# Fitting a nanobody to a Sphingomonas response regulator

A surface that mixes greasy side chains, exposed backbone and charges poses a chemical problem: a binder must cover the first, hydrogen-bond to the second and complement the third, all at once. The surface here belongs to a Sphingomonas response regulator, or possibly one domain of it, and the binder is a nanobody.

Target sequence: MCHALIIEDEPFIALGIQDLLEEQGVDTVDIAATEDEAVHSALSRQPDLITADVTLLDGNGPAAVGKIRDELGEIPVIYITGTPDRIPSLPRSSAILIKPFSAGLFRKTFAEAVEGEASGC

Starting nanobody: QVQLQESGGGLVQAGGSLRLSCAASGGTLGNGIIAWFRQAPGKAREFAAGIIPLYDTTDYEDSVKGRFTISRDNAKNTMYLQMNSLKPEDTAVYYCAARQPDPDGVTYNWRAMDYWGKGTQVTVSS

This is the structural model for those sequences.
Amino acid sequence: MCHALIIEDEPFIALGIQDLLEEQGVDTVDIAATEDEAVHSALSRQPDLITADVTLLDGNGPAAVGKIRDELGEIPVIYITGTPDRIPSLPRSSAILIKPFSAGLFRKTFAEAVEGEASGC
Amino acid sequence: QVQLQESGGGLVQAGGSLRLSCAASGGTLGNGIIAWFRQAPGKAREFAAGIIPLYDTTDYEDSVKGRFTISRDNAKNTMYLQMNSLKPEDTAVYYCAARQPDPDGVTYNWRAMDYWGKGTQVTVSS
């Protein structure tokens, strides 16, 4: 079973990412709009993969991921950003996807991010 | 087909400096990722420094921050790694690598590089 967490505060964007993840065979998805909500969700059910928008209206995706990793250890993360001058730490990202992107690019990025991981994905 | 060739390695005493070069031929490095990796004896190859050319953004492995500087010269189709304050633990084979941009967008994944150089040895004596 593959469980993903989407950290995104725009609901239609989050639903679009959910559709793309489900096309990849992700079995269950949680959506969090804030750093606190993301941490709470991850502790409730540990994700096998996180997708995180870099910017949130209240907070940011990298901060949320950092808090999650402090509690649960390393989890594959795909960052999604439209703000390229605020790119997260490259060595600690599984992938960074720049908006706009196609479904095909998302599929390739997902496959590369989960490759070699001991995850349900 | 892009080919990458490293140069500038050698033996240096601790505290010294080296500048590595990575020349590309058969194509340009483009807007993808260009990076230096290193492999110490008996260890896995690891990321050291990278550039995202499209956004002129650089990043570094924590152990080399403040000591190493990655740069490029587009006119020469060449990437550089300036290594200062070298330590014996920096002893490794240094590889340059490049990832082409994807045709329908941009993604950055350090574990999926398309082209690798053959490596250049850096040895730092105590």

No binding measurements enter this account; every structure and effect is computed. Residues are numbered sequentially along each chain, without an antibody numbering scheme.

In the starting model, the binder's CDR3 pairs with the target strand at I96 and I98 and reaches the helix bearing L105, K108 and E112. CDR2 and framework residue F47 cover the target loop from P84 to P91. Each variant is built on, and compared with, the best design so far, called the incumbent.

## D to W at position 102

What affinity change is expected from D to W at CDR3 position 102? A decrease. Binder D102 rests against target L105 and forms a salt bridge with target K108. Tryptophan is bulky and cannot supply that charge, which may be why the variant finds no reliable binding position.

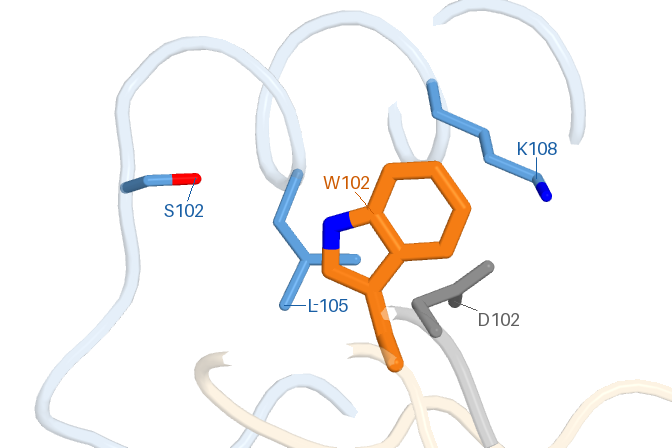
D to W at position 102 near target S102, L105 and K108, with the old side chain gray, the new one orange and target residues blue. These views use one predicted model apiece and draw its polar contacts as dashes; the discussion ignores those that don't recur across predictions.

## Y to S at position 108

Is predicted binding increased, decreased or unchanged by Y to S at CDR3 position 108? Greatly decreased. Binder Y108 makes a backbone hydrogen bond with target I96, and its ring covers target I96 and I98. Serine offers little nonpolar surface, a likely reason that no dependable complex emerges.

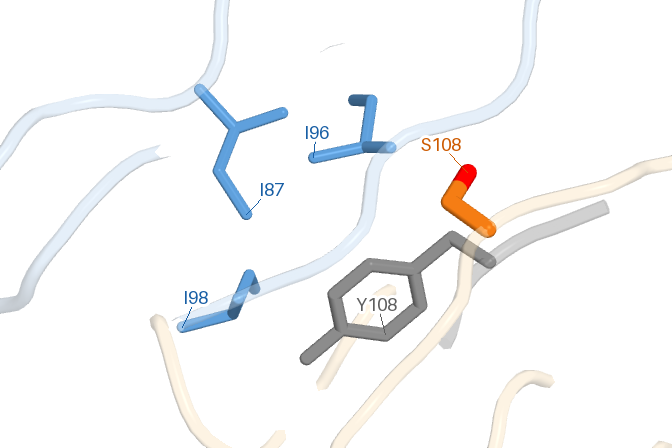
Y to S at position 108, with target I87, I96 and I98.

## T to S at position 107

What does T to S at CDR3 position 107 do to predicted affinity? It raises it, giving a new incumbent. Serine keeps threonine's contact with target L105 and its hydrogen bond to target T109. The bond to the target I96 backbone disappears, as does one between binder N109 and target E112, so the contacts do not explain the gain.

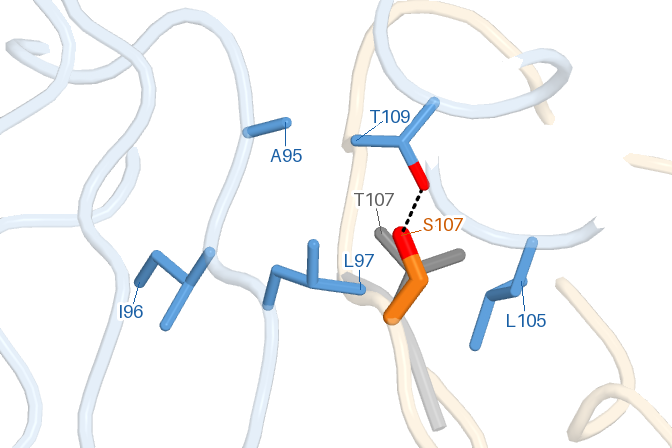
T to S at position 107, with target I96, L105 and T109.

## W to T at position 110

Is the variant with W to T at CDR3 position 110 predicted to bind less well than the incumbent? Yes, much weaker binding is predicted. Binder W110 covers target L90 and P91 and hydrogen-bonds to the backbone of target L90 and S93. Threonine keeps only the packing against L90, and binder F47 loses both L90 and P91. In this design, new contacts elsewhere apparently cannot compensate.

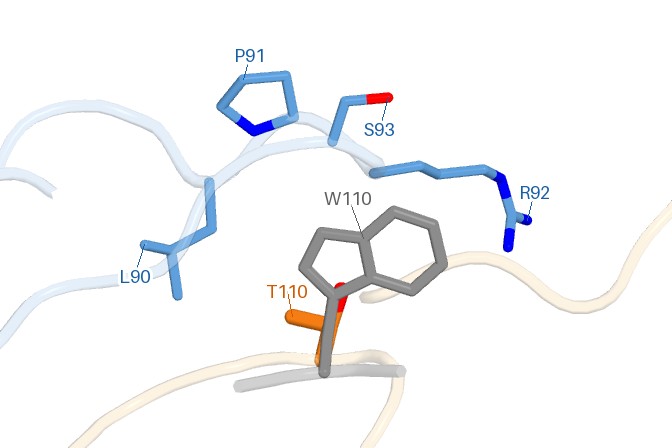
W to T at position 110, with target L90, P91 and S93.

## Y to L at position 55

How is affinity expected to change with Y to L at CDR2 position 55? It falls. Tyrosine touches target P84, while leucine also reaches target I87 and I98. However, binder F47, I52 and D59 all lose their packing against target L90, suggesting that a local gain costs coverage nearby.

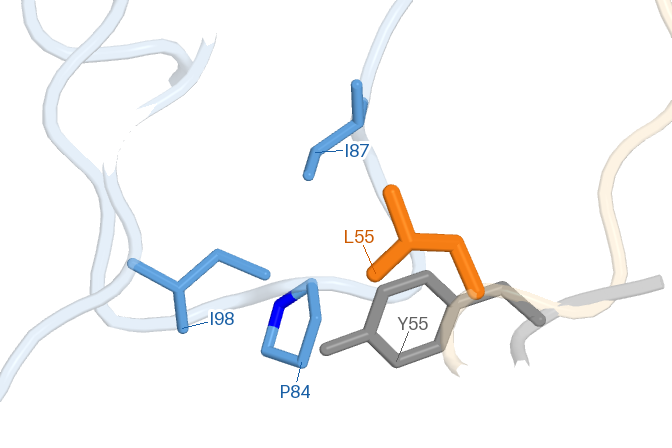
Y to L at position 55, with target P84, I87 and I98.

## D to S at position 59 and S to Y at position 107

Do D to S at position 59 and S to Y at position 107 increase, decrease or preserve predicted binding? They decrease it sharply, leaving no credible docked arrangement. In CDR2, binder D59 hydrogen-bonds to target S89 and the L90 backbone. Serine may be too short for that, or tyrosine may crowd target L105 and T109; the pair cannot separate these possibilities.

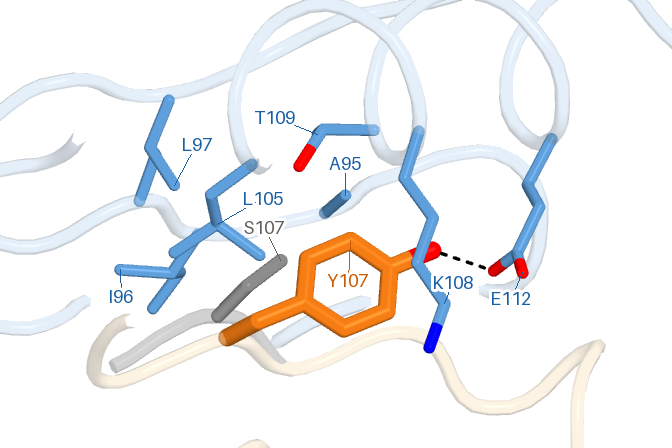
S to Y at position 107, with target I96, L105 and T109.

## N to S at position 109 and A to T at position 112

What do N to S at position 109 and A to T at position 112, both in CDR3, do to modelled affinity? They lower it. Where asparagine only grazes the target, serine bonds to the target S94 backbone and touches A95. Threonine, like alanine, rests on target E112. Binder D59 loses its packing against target L90, but no cause is clear.

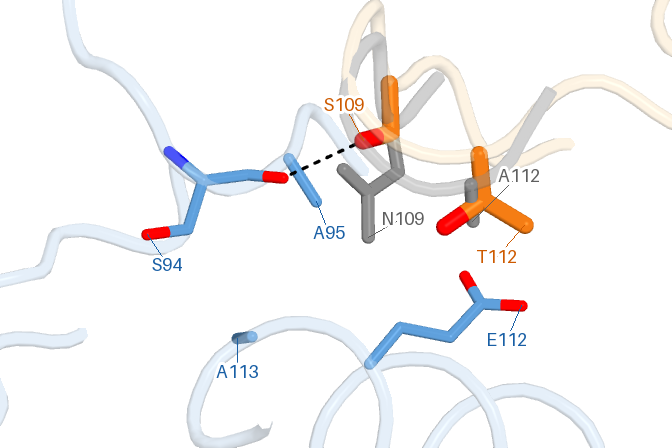
N to S at position 109 and A to T at position 112, with target S94, A95 and E112.

## I to L at position 33

Should I to L at CDR1 position 33 be expected to weaken binding? No, better binding is expected, and this variant becomes the incumbent. Isoleucine has no lasting target contact, and leucine merely brushes target L90. Binder R111 gains a hydrogen bond to the target S93 backbone, so the benefit may be indirect.

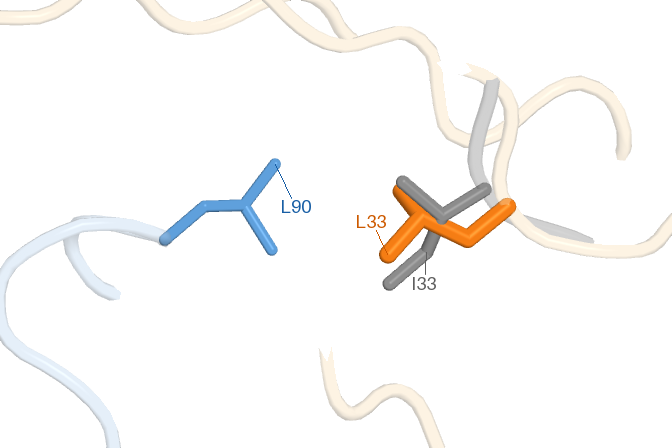
I to L at position 33, with target L90.

## D to Y at position 59 and Y to E at position 108

What is the expected affinity change for D to Y at position 59 with Y to E at position 108? A large decrease. Binder Y59 trades hydrogen bonds to target S89 and L90 for one to the P84 backbone. Binder E108 keeps the backbone pairing but no longer covers target I96 and I98. A charge plausibly suits those isoleucines poorly, though either mutation could be responsible.

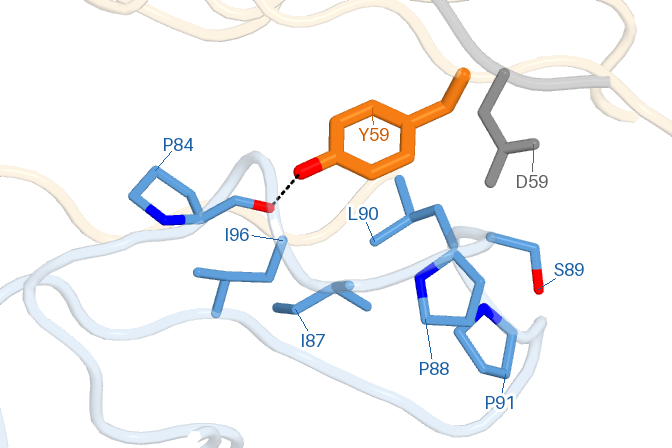
D to Y at position 59, with target P84, S89 and L90.

## T to R at position 57

Does T to R at CDR2 position 57 leave predicted binding increased, decreased or unchanged? Essentially unchanged, so the incumbent stays. Threonine lies against target I87, whereas arginine hydrogen-bonds to its backbone. Other binder residues gain contact with target S89 and A95 and lose some with I87 and L90, perhaps an even trade.

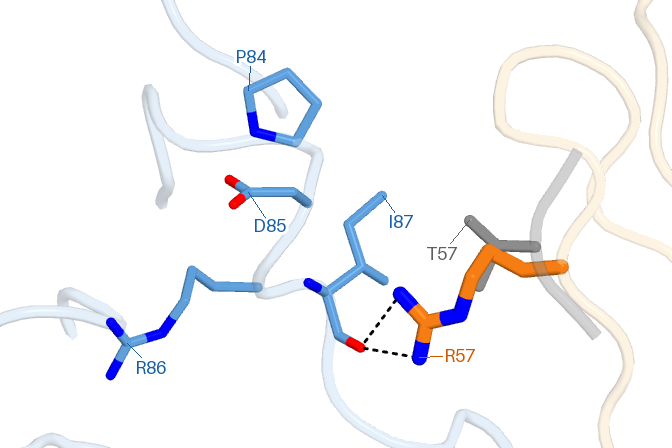
T to R at position 57, with target D85 and I87.

## S to D at position 107 and R to I at position 111

What do S to D at position 107 and R to I at position 111, both in CDR3, do to computed affinity? They lower it greatly, and the binder's placement becomes uncertain. Aspartate would put a charge beside target L105, while isoleucine's side chain cannot hydrogen-bond to the target S93 backbone as arginine can. Either could matter.

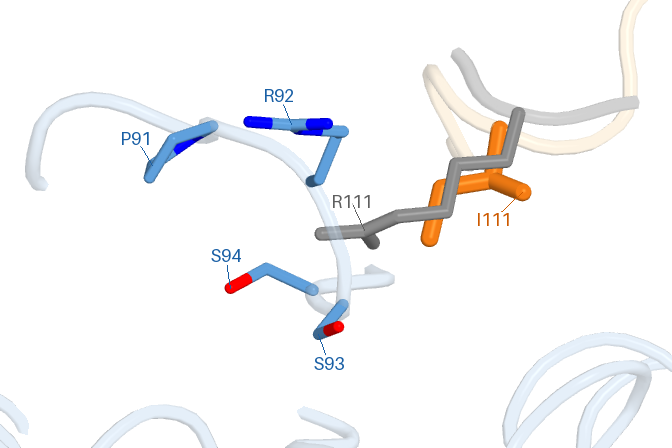
R to I at position 111, with target R92, S93 and S94.

## Y to L at position 108

Is poorer binding expected after Y to L at position 108? No, stronger binding is predicted, making this the incumbent. Leucine retains both the backbone bond and the packing with target I96, though it gives up target I98. Given the serine result, the position seems to need hydrophobic bulk but no aromatic ring.

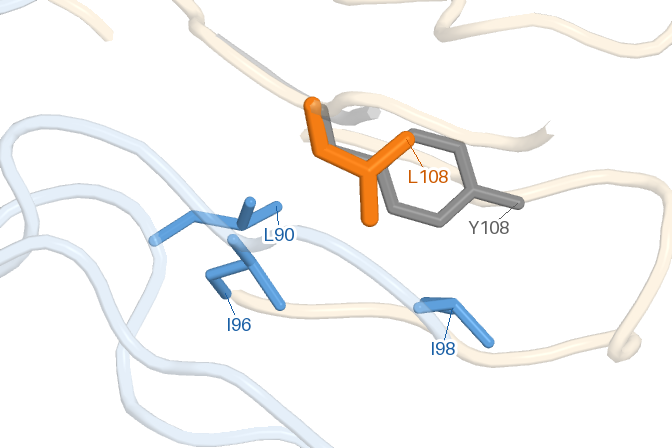
Y to L at position 108, with target L90, I96 and I98.

## D to V at position 102 and L to I at position 108

What affinity change is expected from D to V at position 102 with L to I at position 108? A steep drop. Valine loses the salt bridge to target K108 and scarcely reaches target L105. Isoleucine keeps the contacts with target I96 and adds L90, while binder F47 loses target P91. The missing charge echoes the D to W variant, but isoleucine's branching may also contribute.

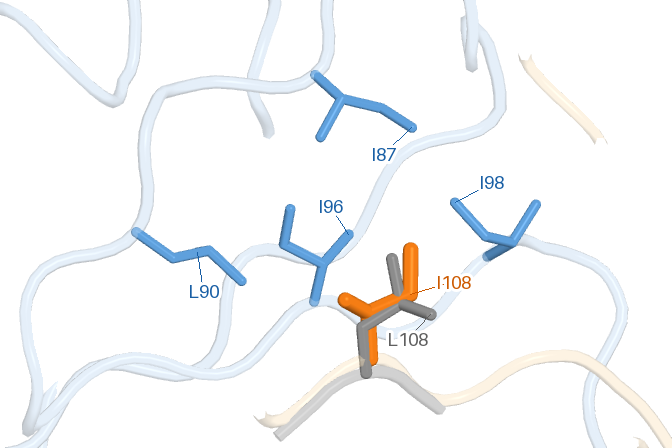
L to I at position 108, with target L90, I96 and I98.

## V to E at position 106

Is modelled binding increased, decreased or unchanged by V to E at CDR3 position 106? Decreased. Both residues pair with the backbone of target I98 and lie against its side chain. With the contacts unchanged, the likely cost is holding a charge against a nonpolar surface.

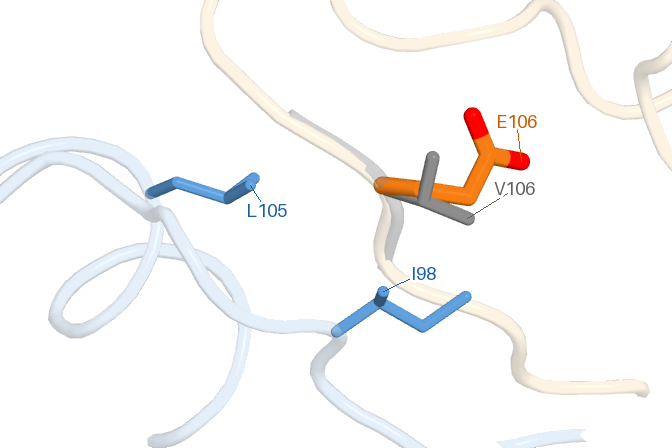
V to E at position 106, with target I98 and L105.

## T to R at position 57 and W to T at position 110

What do T to R at position 57 and W to T at position 110 together do to predicted affinity? They raise it, and both are kept. Binder T57 has no steady contact in the incumbent, whereas arginine leans on target D85 and bonds to its backbone. Binder T110 touches target L90, giving up tryptophan's backbone bond there and its contact with P91.

Singly, these mutations were predicted to be neutral and very harmful, respectively. Those variants had Y108, and the second also had I33, so the reversal could reflect the pairing, the changed background or both.

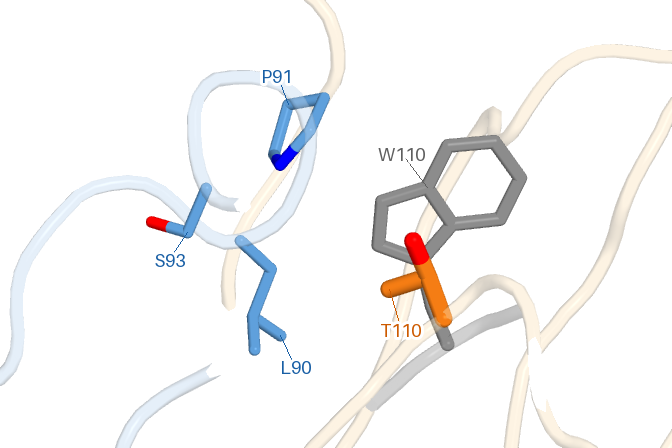
W to T at position 110, with target L90, P91 and S93.

## What this target wants from a binder

The best design carries L33, R57, S107, L108 and T110. Its modelled interface is confident, and it is predicted to bind far better than the start.

Final nanobody: QVQLQESGGGLVQAGGSLRLSCAASGGTLGNGLIAWFRQAPGKAREFAAGIIPLYDRTDYEDSVKGRFTISRDNAKNTMYLQMNSLKPEDTAVYYCAARQPDPDGVSLNTRAMDYWGKGTQVTVSS

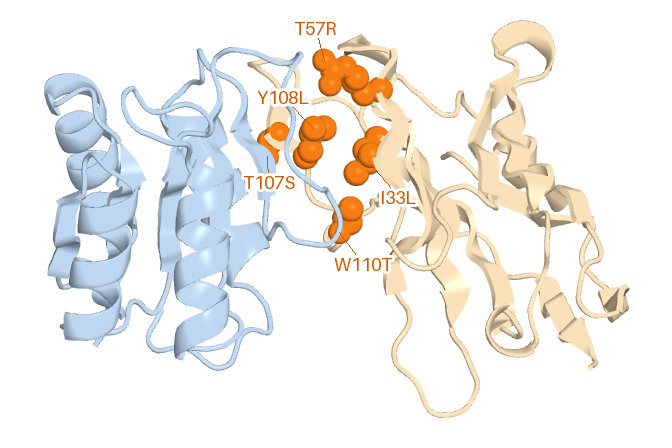
The final complex, with the target pale blue, the binder pale orange and side chains that differ from the start as orange spheres.

The predictions favor a CDR3 that pairs backbone to backbone with target I98 and I96, using nonpolar V106 and L108. Against the target helix, they favor small, polar S107 beside target L105 and T109, and acidic D102 opposite target K108. Binder R99 and R111 also form salt bridges with target E112 and E117 in the final model, though neither is varied alone.

On the target loop, they favor keeping I87, L90 and P91 covered by binder F47, I52 and Y55, with D59 bonding to the L90 backbone. Binder L33 is predicted to help, perhaps indirectly, while R57 and T110 are supported only together and in this background.

The predictions argue against a charge at binder position 106, a small polar residue at 108 and loss of the acid at 102. Paired mutations also suggest, less firmly, avoiding charge at 108, bulk or charge at 107, and replacement of D59.